# Shaping a minibinder against a yeast dehydratase

The target was 4a-hydroxytetrahydrobiopterin dehydratase from *Clavispora lusitaniae*: MKQTLTRLAARASALTREEITRELEIINKQLPNEHWSAQFHDSSSEIRATYKLKTFAKTWEFLNMIALQAQRLRHHPTITNTYNKIDLVITTHDAGNHVTDLDVKLAQAVHTAYAKNFVEQAPIKNESKNHNDSRASKIIEELTRKNGKK

The starting design was a 78-residue minibinder: MIRIKISNEKDLERFMELMREADENDPAALDLLNIYVEFPDDEDVLKFFKIVQRAQLRYHKKNGKFLPMRITLHLRRR

Here is the predicted structure of the unmutated complex.
């Protein structure tokens, strides 16, 4: 049996609109651009993001990282890749196609991996400001530690 | 939209040749081509991505560019 995909969904419950909005604000604060948004429908909800990478190599590195996070968390997005663009849609089917904390956790893991490994940092480092490098590292670490923050 | 099931690397490379021909001869047709993959298992997703990456690197070595592709992955839900 395929044990990795089904084991966690039984514990998930739908988040309220206010909870989803708050959680996405936390995720989006990691970087200047707002990557994550929610869509609410009469009987379903989902969270979505779009990422654009500069090269094919980086695009496929990020795709592999997303798949790894999905495997680790046993929760999977719908992934659409178009050249250098990656579109993600996350919802919990076993919760009636509503957003749960599983969706938020995956979104946070993806966004943190993006911030750590795929955001250009060269202009900051070219300024030769060690303080800025240390500060960026601390910000990323703090945002990663906010998993499950209320 | 044309959906093609890919079972192995050879199937993918054959599909990529069709996409190359479309890109060179009728780029509008490329927008209609989409690889649709349905995975029952997350290890199949990682295996598929490795196959695509390998095929694109081989294509690039041969053709000097990466093939523009649209890939939509849907995981089978329970």
């Amino acid at each position: 049996m395929k044990q990795t995909l089904t084991r966690l969904a039984a514990r998930a419950s739908a988040l309220t609109r206010e909870e989803i909005t708050r959680e996405l604000e936390i995720i989006n604060k990691q970087l200047p651009n707002e990557h994550w948004s929610a869509q609410f429908h009469d009987s379903s909800s989902e969270i979505r993001a779009t990422y654009k990478l500069k090269t094919f190599a980086k695009t496929w590195e990020f795709l592999n990282m997303i798949a790894l996070q999905a495997q680790r968390l046993r929760h999977h997005p719908t992934i659409t890749n178009t050249y250098n663009k990656i579109d993600l849609v996350i919802t919990t089917h076993d919760a009636g196609n509503h957003v749960t904390d599983l969706d938020v956790k995956l979104a946070q893991a993806v966004h943190t991996a993006y911030a750590k490994n795929f955001v250009e940092q060269a202009p900051i480092k070219n300024e030769s400001k060690n303080h800025n490098d240390s500060r960026a590292s601390k910000i990323i670490e703090e945002l990663t530690r906010k998993n499950g923050k209320k | 939209m044309i959906r093609i099931k890919i079972s192995n690397e050879k199937d993918l490379e054959r599909f990529m040749e069709l996409m190359r021909e479309a890109d060179e001869n009728d780029p509008a047709a490329l927008d209609l081509l989409n690889i649709y993959v349905e995975f029952p298992d997350d290890e199949d997703v990682l295996k598929f991505f490795k196959i695509v990456q390998r095929a694109q690197l081989r294509y690039h070595k041969k053709n000097g560019k990466f093939l523009p592709m649209r890939i939509t992955l849907h995981l089978r839900r329970r």

The site on the target combined a helical surface (F56, W60, L63, N64, A67, Q71), a strand running from T78 to T82, and loop residues (R74, H75, H76, P77, Y83, T91, H93). All structures and effects described here were predicted by a model and remain unverified by experiment.

Each variant was compared with the parent, meaning the best design up to that point. Changes always refer to the binder, and target residues are marked as such.

## 1. F66P+I71L

F66 sat in a loop and I71 in strand 3. Their contacts were unknown, because the starting design could not be placed reliably on the target. The changes were predicted to make the binder less potent and were dropped. The variant could not be placed either, so no contacts explained the loss.

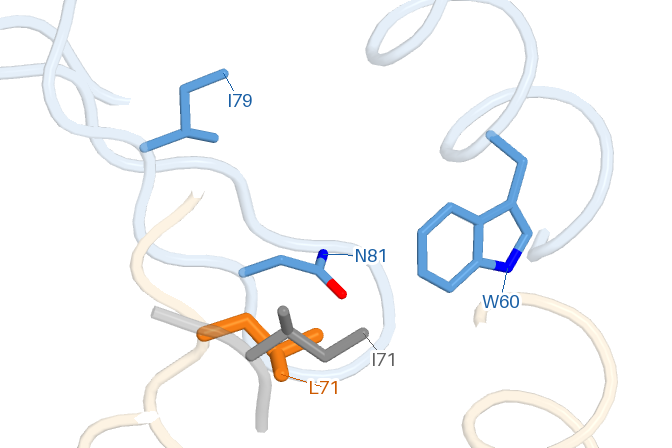
I71L near target W60, I79 and N81, with the old side chain gray, the new one orange and target residues blue. Throughout, dashed lines are the polar contacts of just the one model drawn; the text counts only contacts that most of the models share.

## 2. D42F+F49M

Both positions lay in helix 3, with no known partners. With these changes, predicted engagement was roughly preserved, and the parent stayed. The binding mode remained uncertain.

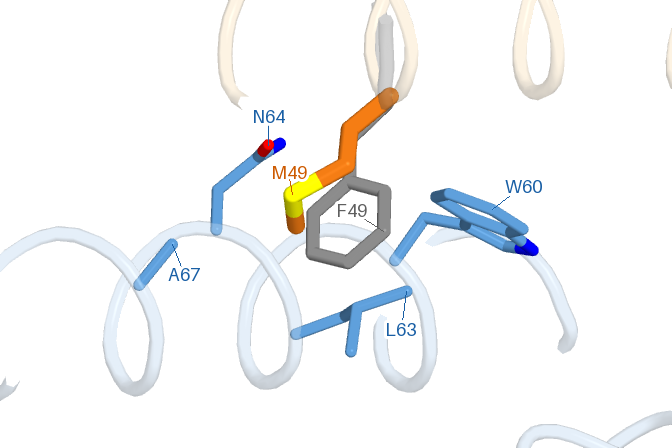
F49M near target W60, L63, N64 and A67, with the old binder laid onto the new pose.

## 3. D42F+R77G

Here D42 changed together with loop residue R77, which also lacked defined contacts. The variant was modelled as an about equivalent binder and was not kept. It did take up a definite position, with F42 against target A70, Q71 and H76 and G77 making no lasting contact.

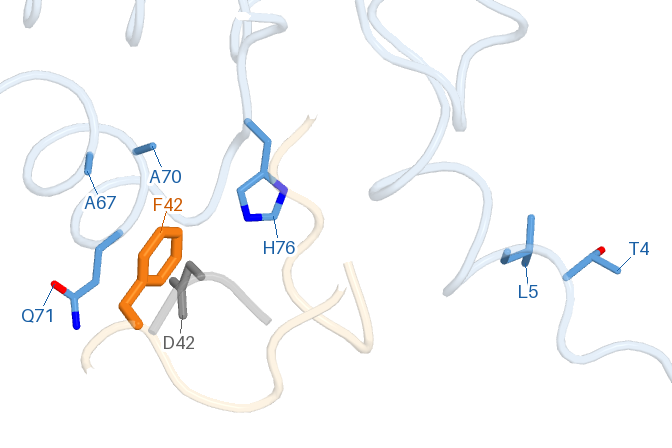
D42F among target A67, A70, Q71 and H76.

## 4. F66I+P68V

Two loop residues without known partners became branched and aliphatic. This compromised predicted affinity, and the parent was retained. No reliable complex emerged to suggest why.

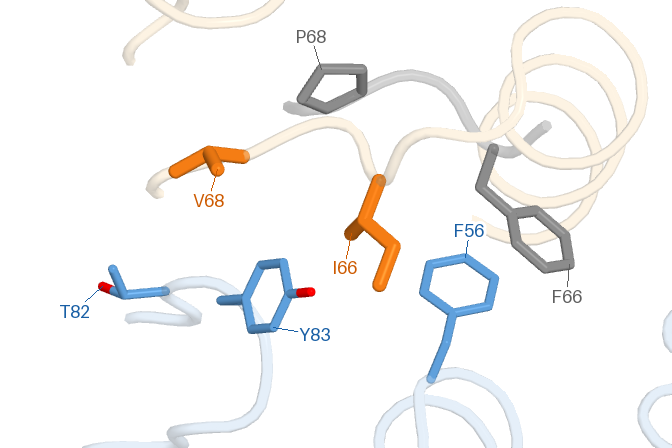
F66I+P68V near target F56, T82 and Y83, with the old binder overlaid.

## 5. L30I+V45A

L30 lay in helix 2 and V45 in helix 3, their contacts likewise undefined. Computed engagement faded, so both changes were discarded. Placement stayed uncertain, leaving the cause open.

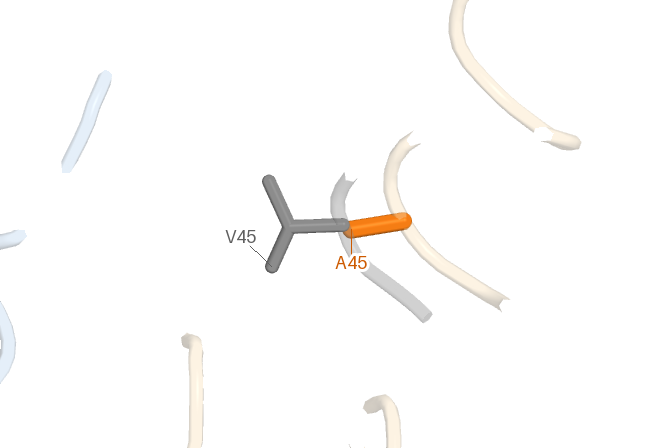
V45A with the old binder overlaid and no target residue close enough to draw.

## 6. H60E+I71L+L73W+H74K

One change fell in helix 3 and three in strand 3, all at positions without established contacts. Grafting them on improved the predicted grip, and this variant became the parent.

Strand 3 now paired with the target strand through backbone hydrogen bonds, from L71 to target N81 and from W73 to target I79. L71 also rested on target W60 and W73 on target I79, while K74 grazed target T78 and E60 had no steady partner. Strand pairing can fix a binder's register and probably helped here, although no single change could be credited.

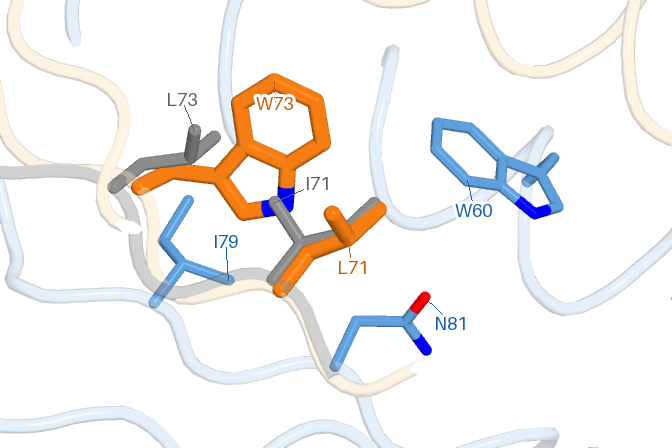
I71L+L73W beside target W60, I79 and N81, with the old binder overlaid.

## 7. L46N+R70S

L46 in helix 3 had rested against target A67 and L68, and R70 in strand 3 against target T80. The pair was predicted to lower potency and was dropped. The binder lost its defined position, perhaps because polar asparagine suited the nonpolar patch poorly, or because serine lacked arginine's reach.

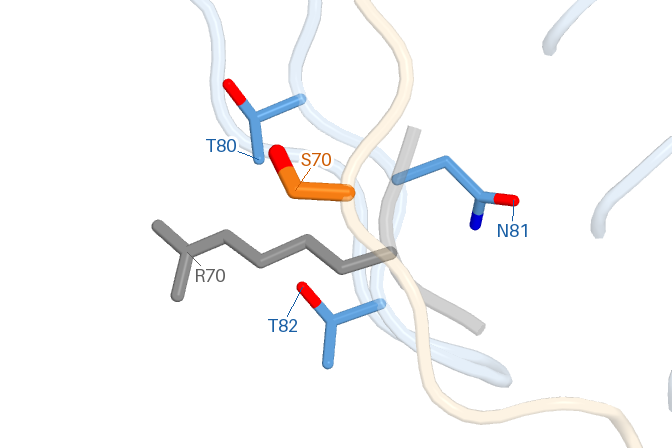
R70S near target T80, N81 and T82, overlaid on the parent's pose.

## 8. L75Q

L75 in strand 3 had leaned on target H76. With glutamine there, engagement was expected to be about preserved, and the parent stayed. The binder shifted, Q75 kept the contact, and W73 also reached target H76. This position apparently tolerated a polar side chain of similar size.

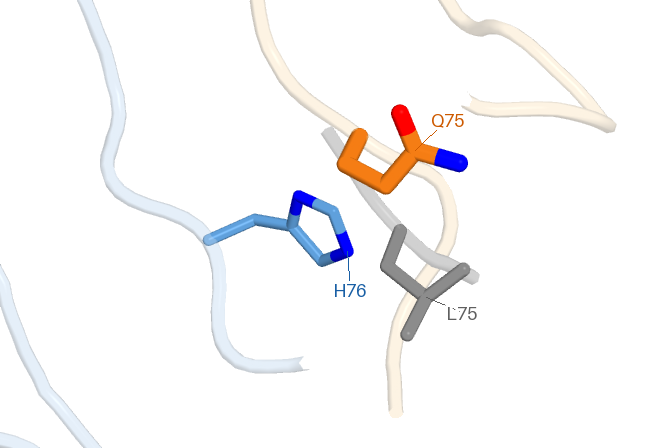
L75Q beside target H76.

## 9. D42Y+L46I

D42 had lain against target H76 and hydrogen-bonded to it, while L46 had covered target A67 and L68. The changes made a far poorer binder in the model, with no dependable placement, and were rejected. Isoleucine branches close to the backbone and may have fitted this helix badly, but tyrosine's share could not be separated.

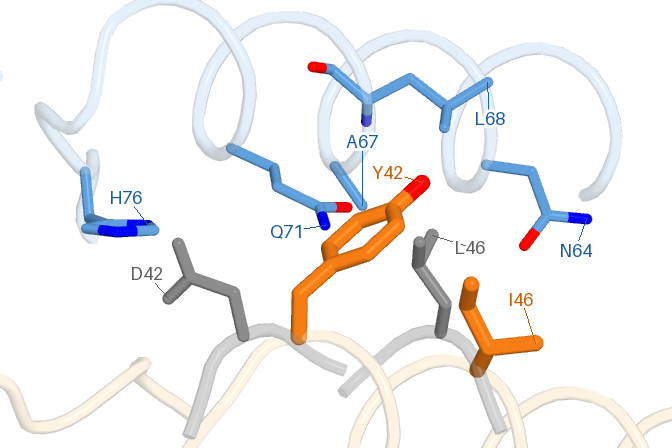
D42Y+L46I near target A67, L68, Q71 and H76, overlaid on the parent's pose.

## 10. Q56H

Q56 in helix 3 had contacted target F56. Histidine compromised predicted affinity and was not kept. The complex became ill-defined, suggesting that flexible glutamine fitted against the target's aromatic ring better than a rigid imidazole did.

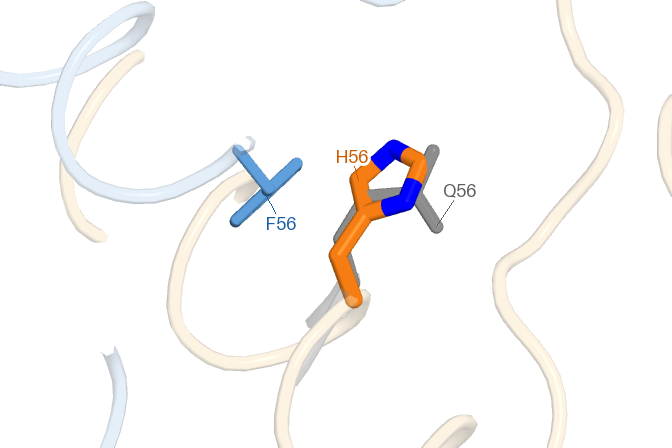
Q56H beside target F56, overlaid on the parent's pose.

## 11. V45E+L46R+G64L+F66M

V45 had brushed target A67, and L46 had touched target A67 and L68. In the loop, G64 had no regular partner and F66 met target F56. Modelled engagement faded sharply, and the parent stayed. No clear arrangement survived. Placing charges beside a nonpolar patch was one plausible cause, and losing the contact between aromatic rings was another.

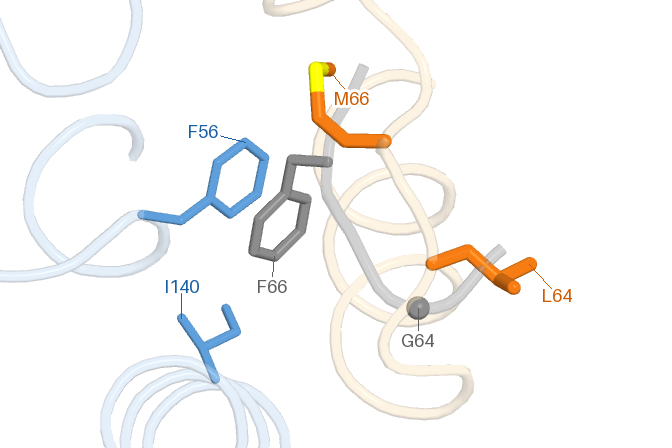
G64L+F66M near target F56 and I140, overlaid on the parent's pose.

## 12. D42N+L46F+F66K+R70M

These changes altered the partners of target H76 (D42), A67 and L68 (L46), F56 (F66) and T80 (R70). They greatly loosened the predicted grip and were discarded. The binder could no longer be placed, and with so much altered, the loss could not be traced to one position.

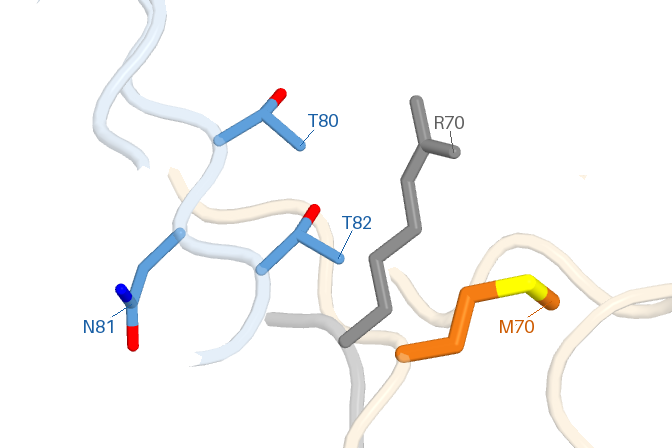
R70M near target T80, N81 and T82, overlaid on the parent's pose.

## 13. F49M

F49 in helix 3 had pressed on target W60 and L63. Methionine was predicted to make the binder more potent and was carried forward.

M49 kept those contacts and added target N64 and A67. Elsewhere, T72 gained contact with target T80, and W73 with target L63 and N81. The flexible side chain probably followed the helical surface better and let strand 3 settle. The same change had brought no gain alongside D42F in variant 2, possibly because strand pairing was not yet established.

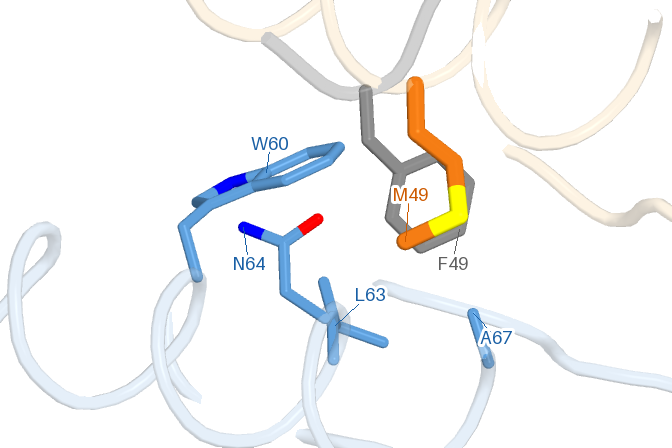
F49M against target W60, L63, N64 and A67.

## 14. W73D+K74T

W73 had nestled against target L63, I79 and N81, with a backbone hydrogen bond to target I79, and K74 had touched target T78. With both replaced, predicted engagement was severely impaired, and the parent stayed. The binder had no settled position, plausibly because a small, charged aspartate could not cover the largely nonpolar surface beneath the indole.

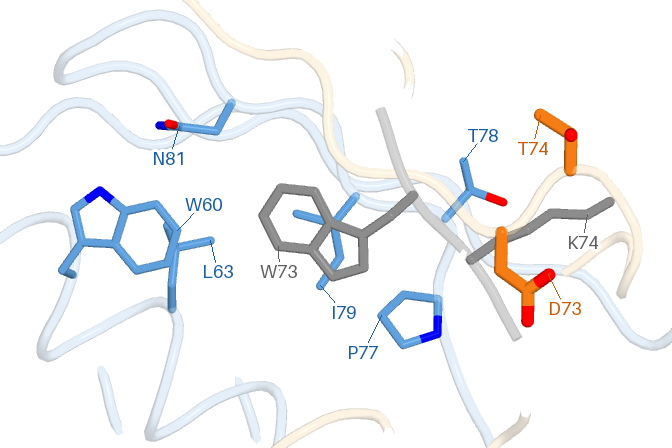
W73D+K74T near target L63, T78, I79 and N81, overlaid on the parent's pose.

## 15. Y36F+R78Q

Y36 in strand 2 had made no consistent contact, and terminal R78 had only skimmed target H93 and D94. The changes gave a better predicted binder, which became the parent.

Q78 lay against target H75 and H76. It hydrogen-bonded to target H75 and to the backbone of target H76 and T91, and its own backbone bonded to that of target H93. F36 still had no steady partner, so the neutral amide was the likelier contributor, though it was not tested alone.

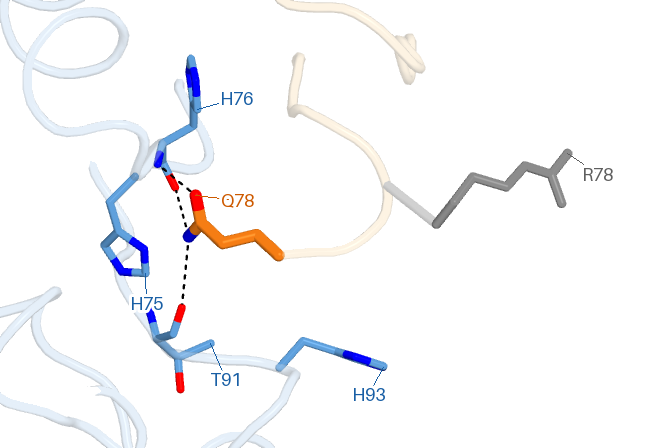
R78Q among target H75, H76, T91 and H93, with the old binder overlaid.

## 16. Q56E+L67Q

Q56 had rested on target F56, whereas loop residue L67 had no lasting contact. The pair badly compromised computed affinity and was dropped. Placement became unreliable. A negative charge may have been unwelcome against the aromatic ring, although L67Q could also have disturbed the loop.

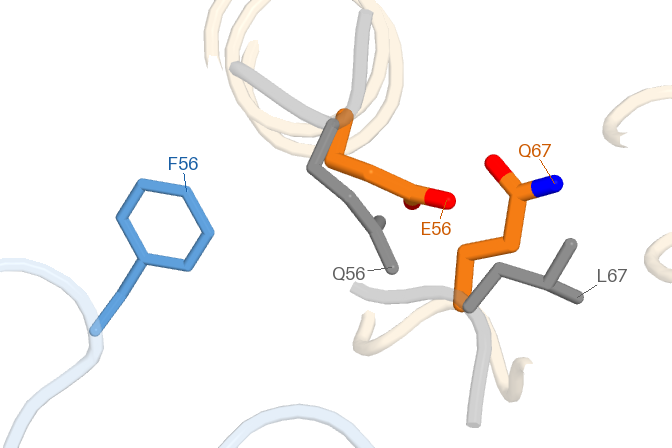
Q56E+L67Q near target F56, overlaid on the parent's pose.

## 17. Q53L+W73F

Q53 in helix 3 had touched target F56 and W60, while W73 had spanned target L63, I79 and N81. Predicted engagement fell steeply, and the parent was retained.

The binder shifted, with L53 keeping its partners and adding target I140. F73 held the contact and backbone bond with target I79 but lost target L63 and N81. The smaller ring probably filled this space less well, though Q53L may have contributed.

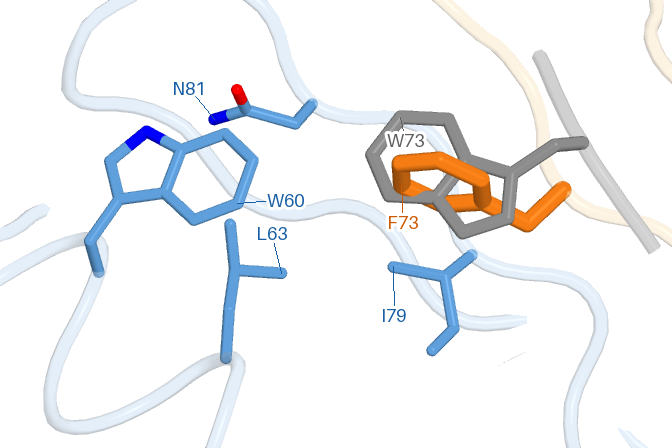
W73F beside target W60, L63, I79 and N81.

## 18. D42F+R77G

In the parent, D42 touched target H76 and R77 had no stable partner. Grafting on the pair improved the modelled grip, and both changes were kept.

F42 reached target A67 and Q71 as well as H76, and G77 lightly touched target H93. Q78 lost its interactions with target H75 and T91. Broader packing by the ring may have outweighed that cost, but glycine's role was not isolated. This pair had been about neutral in variant 3, so its value apparently depended on the surrounding interface.

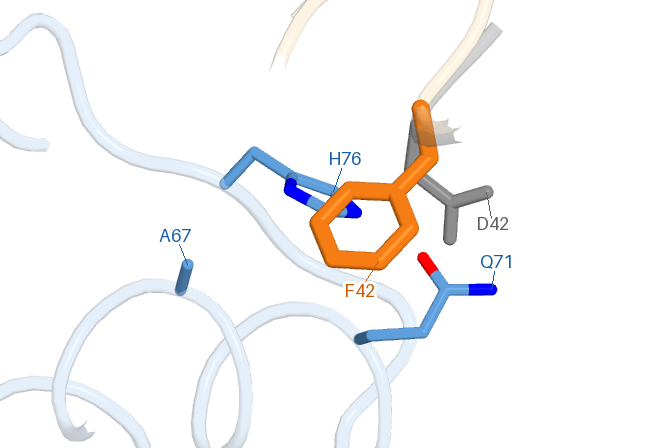
D42F against target A67, Q71 and H76.

## What this target wants from a binder

The best design carried Y36F+D42F+F49M+H60E+I71L+L73W+H74K+R77G+R78Q. Its interface was modelled with confidence, and it was predicted to bind far better than the start: MIRIKISNEKDLERFMELMREADENDPAALDLLNIFVEFPDFEDVLKFMKIVQRAQLRYEKKNGKFLPMRLTWKLRGQ

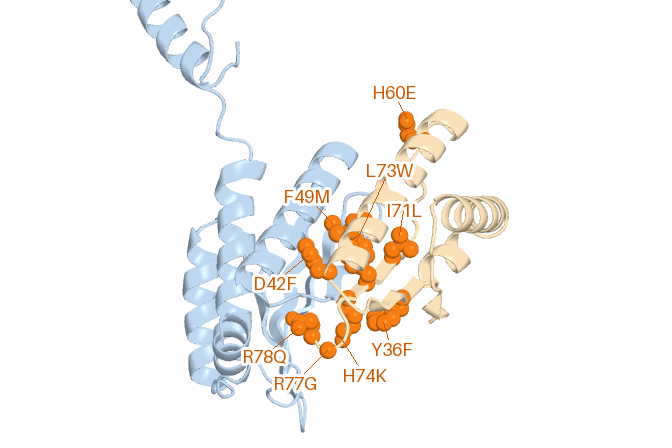
The final complex, with the target pale blue, the binder pale orange and side chains differing from the start as orange spheres.

The predictions favored a binder strand paired with target I79 and N81 through the backbones of L71 and W73, with a large aromatic side chain at 73. T72 added a hydrogen bond to target T80, and position 75 accepted leucine or glutamine.

Along helix 3, they favored flexible, nonpolar M49 against target W60 and L63 and, once the interface was established, aromatic F42 together with G77. Neutral Q53 and Q56, with nonpolar L57 and F66, surrounded target F56, while a terminal glutamine bonded to the backbone of target H76.

They argued against histidine at 56. More tentatively, since these changes came in combinations, they also disfavored charging position 56, shrinking W73, and replacing L46, F66 or R70.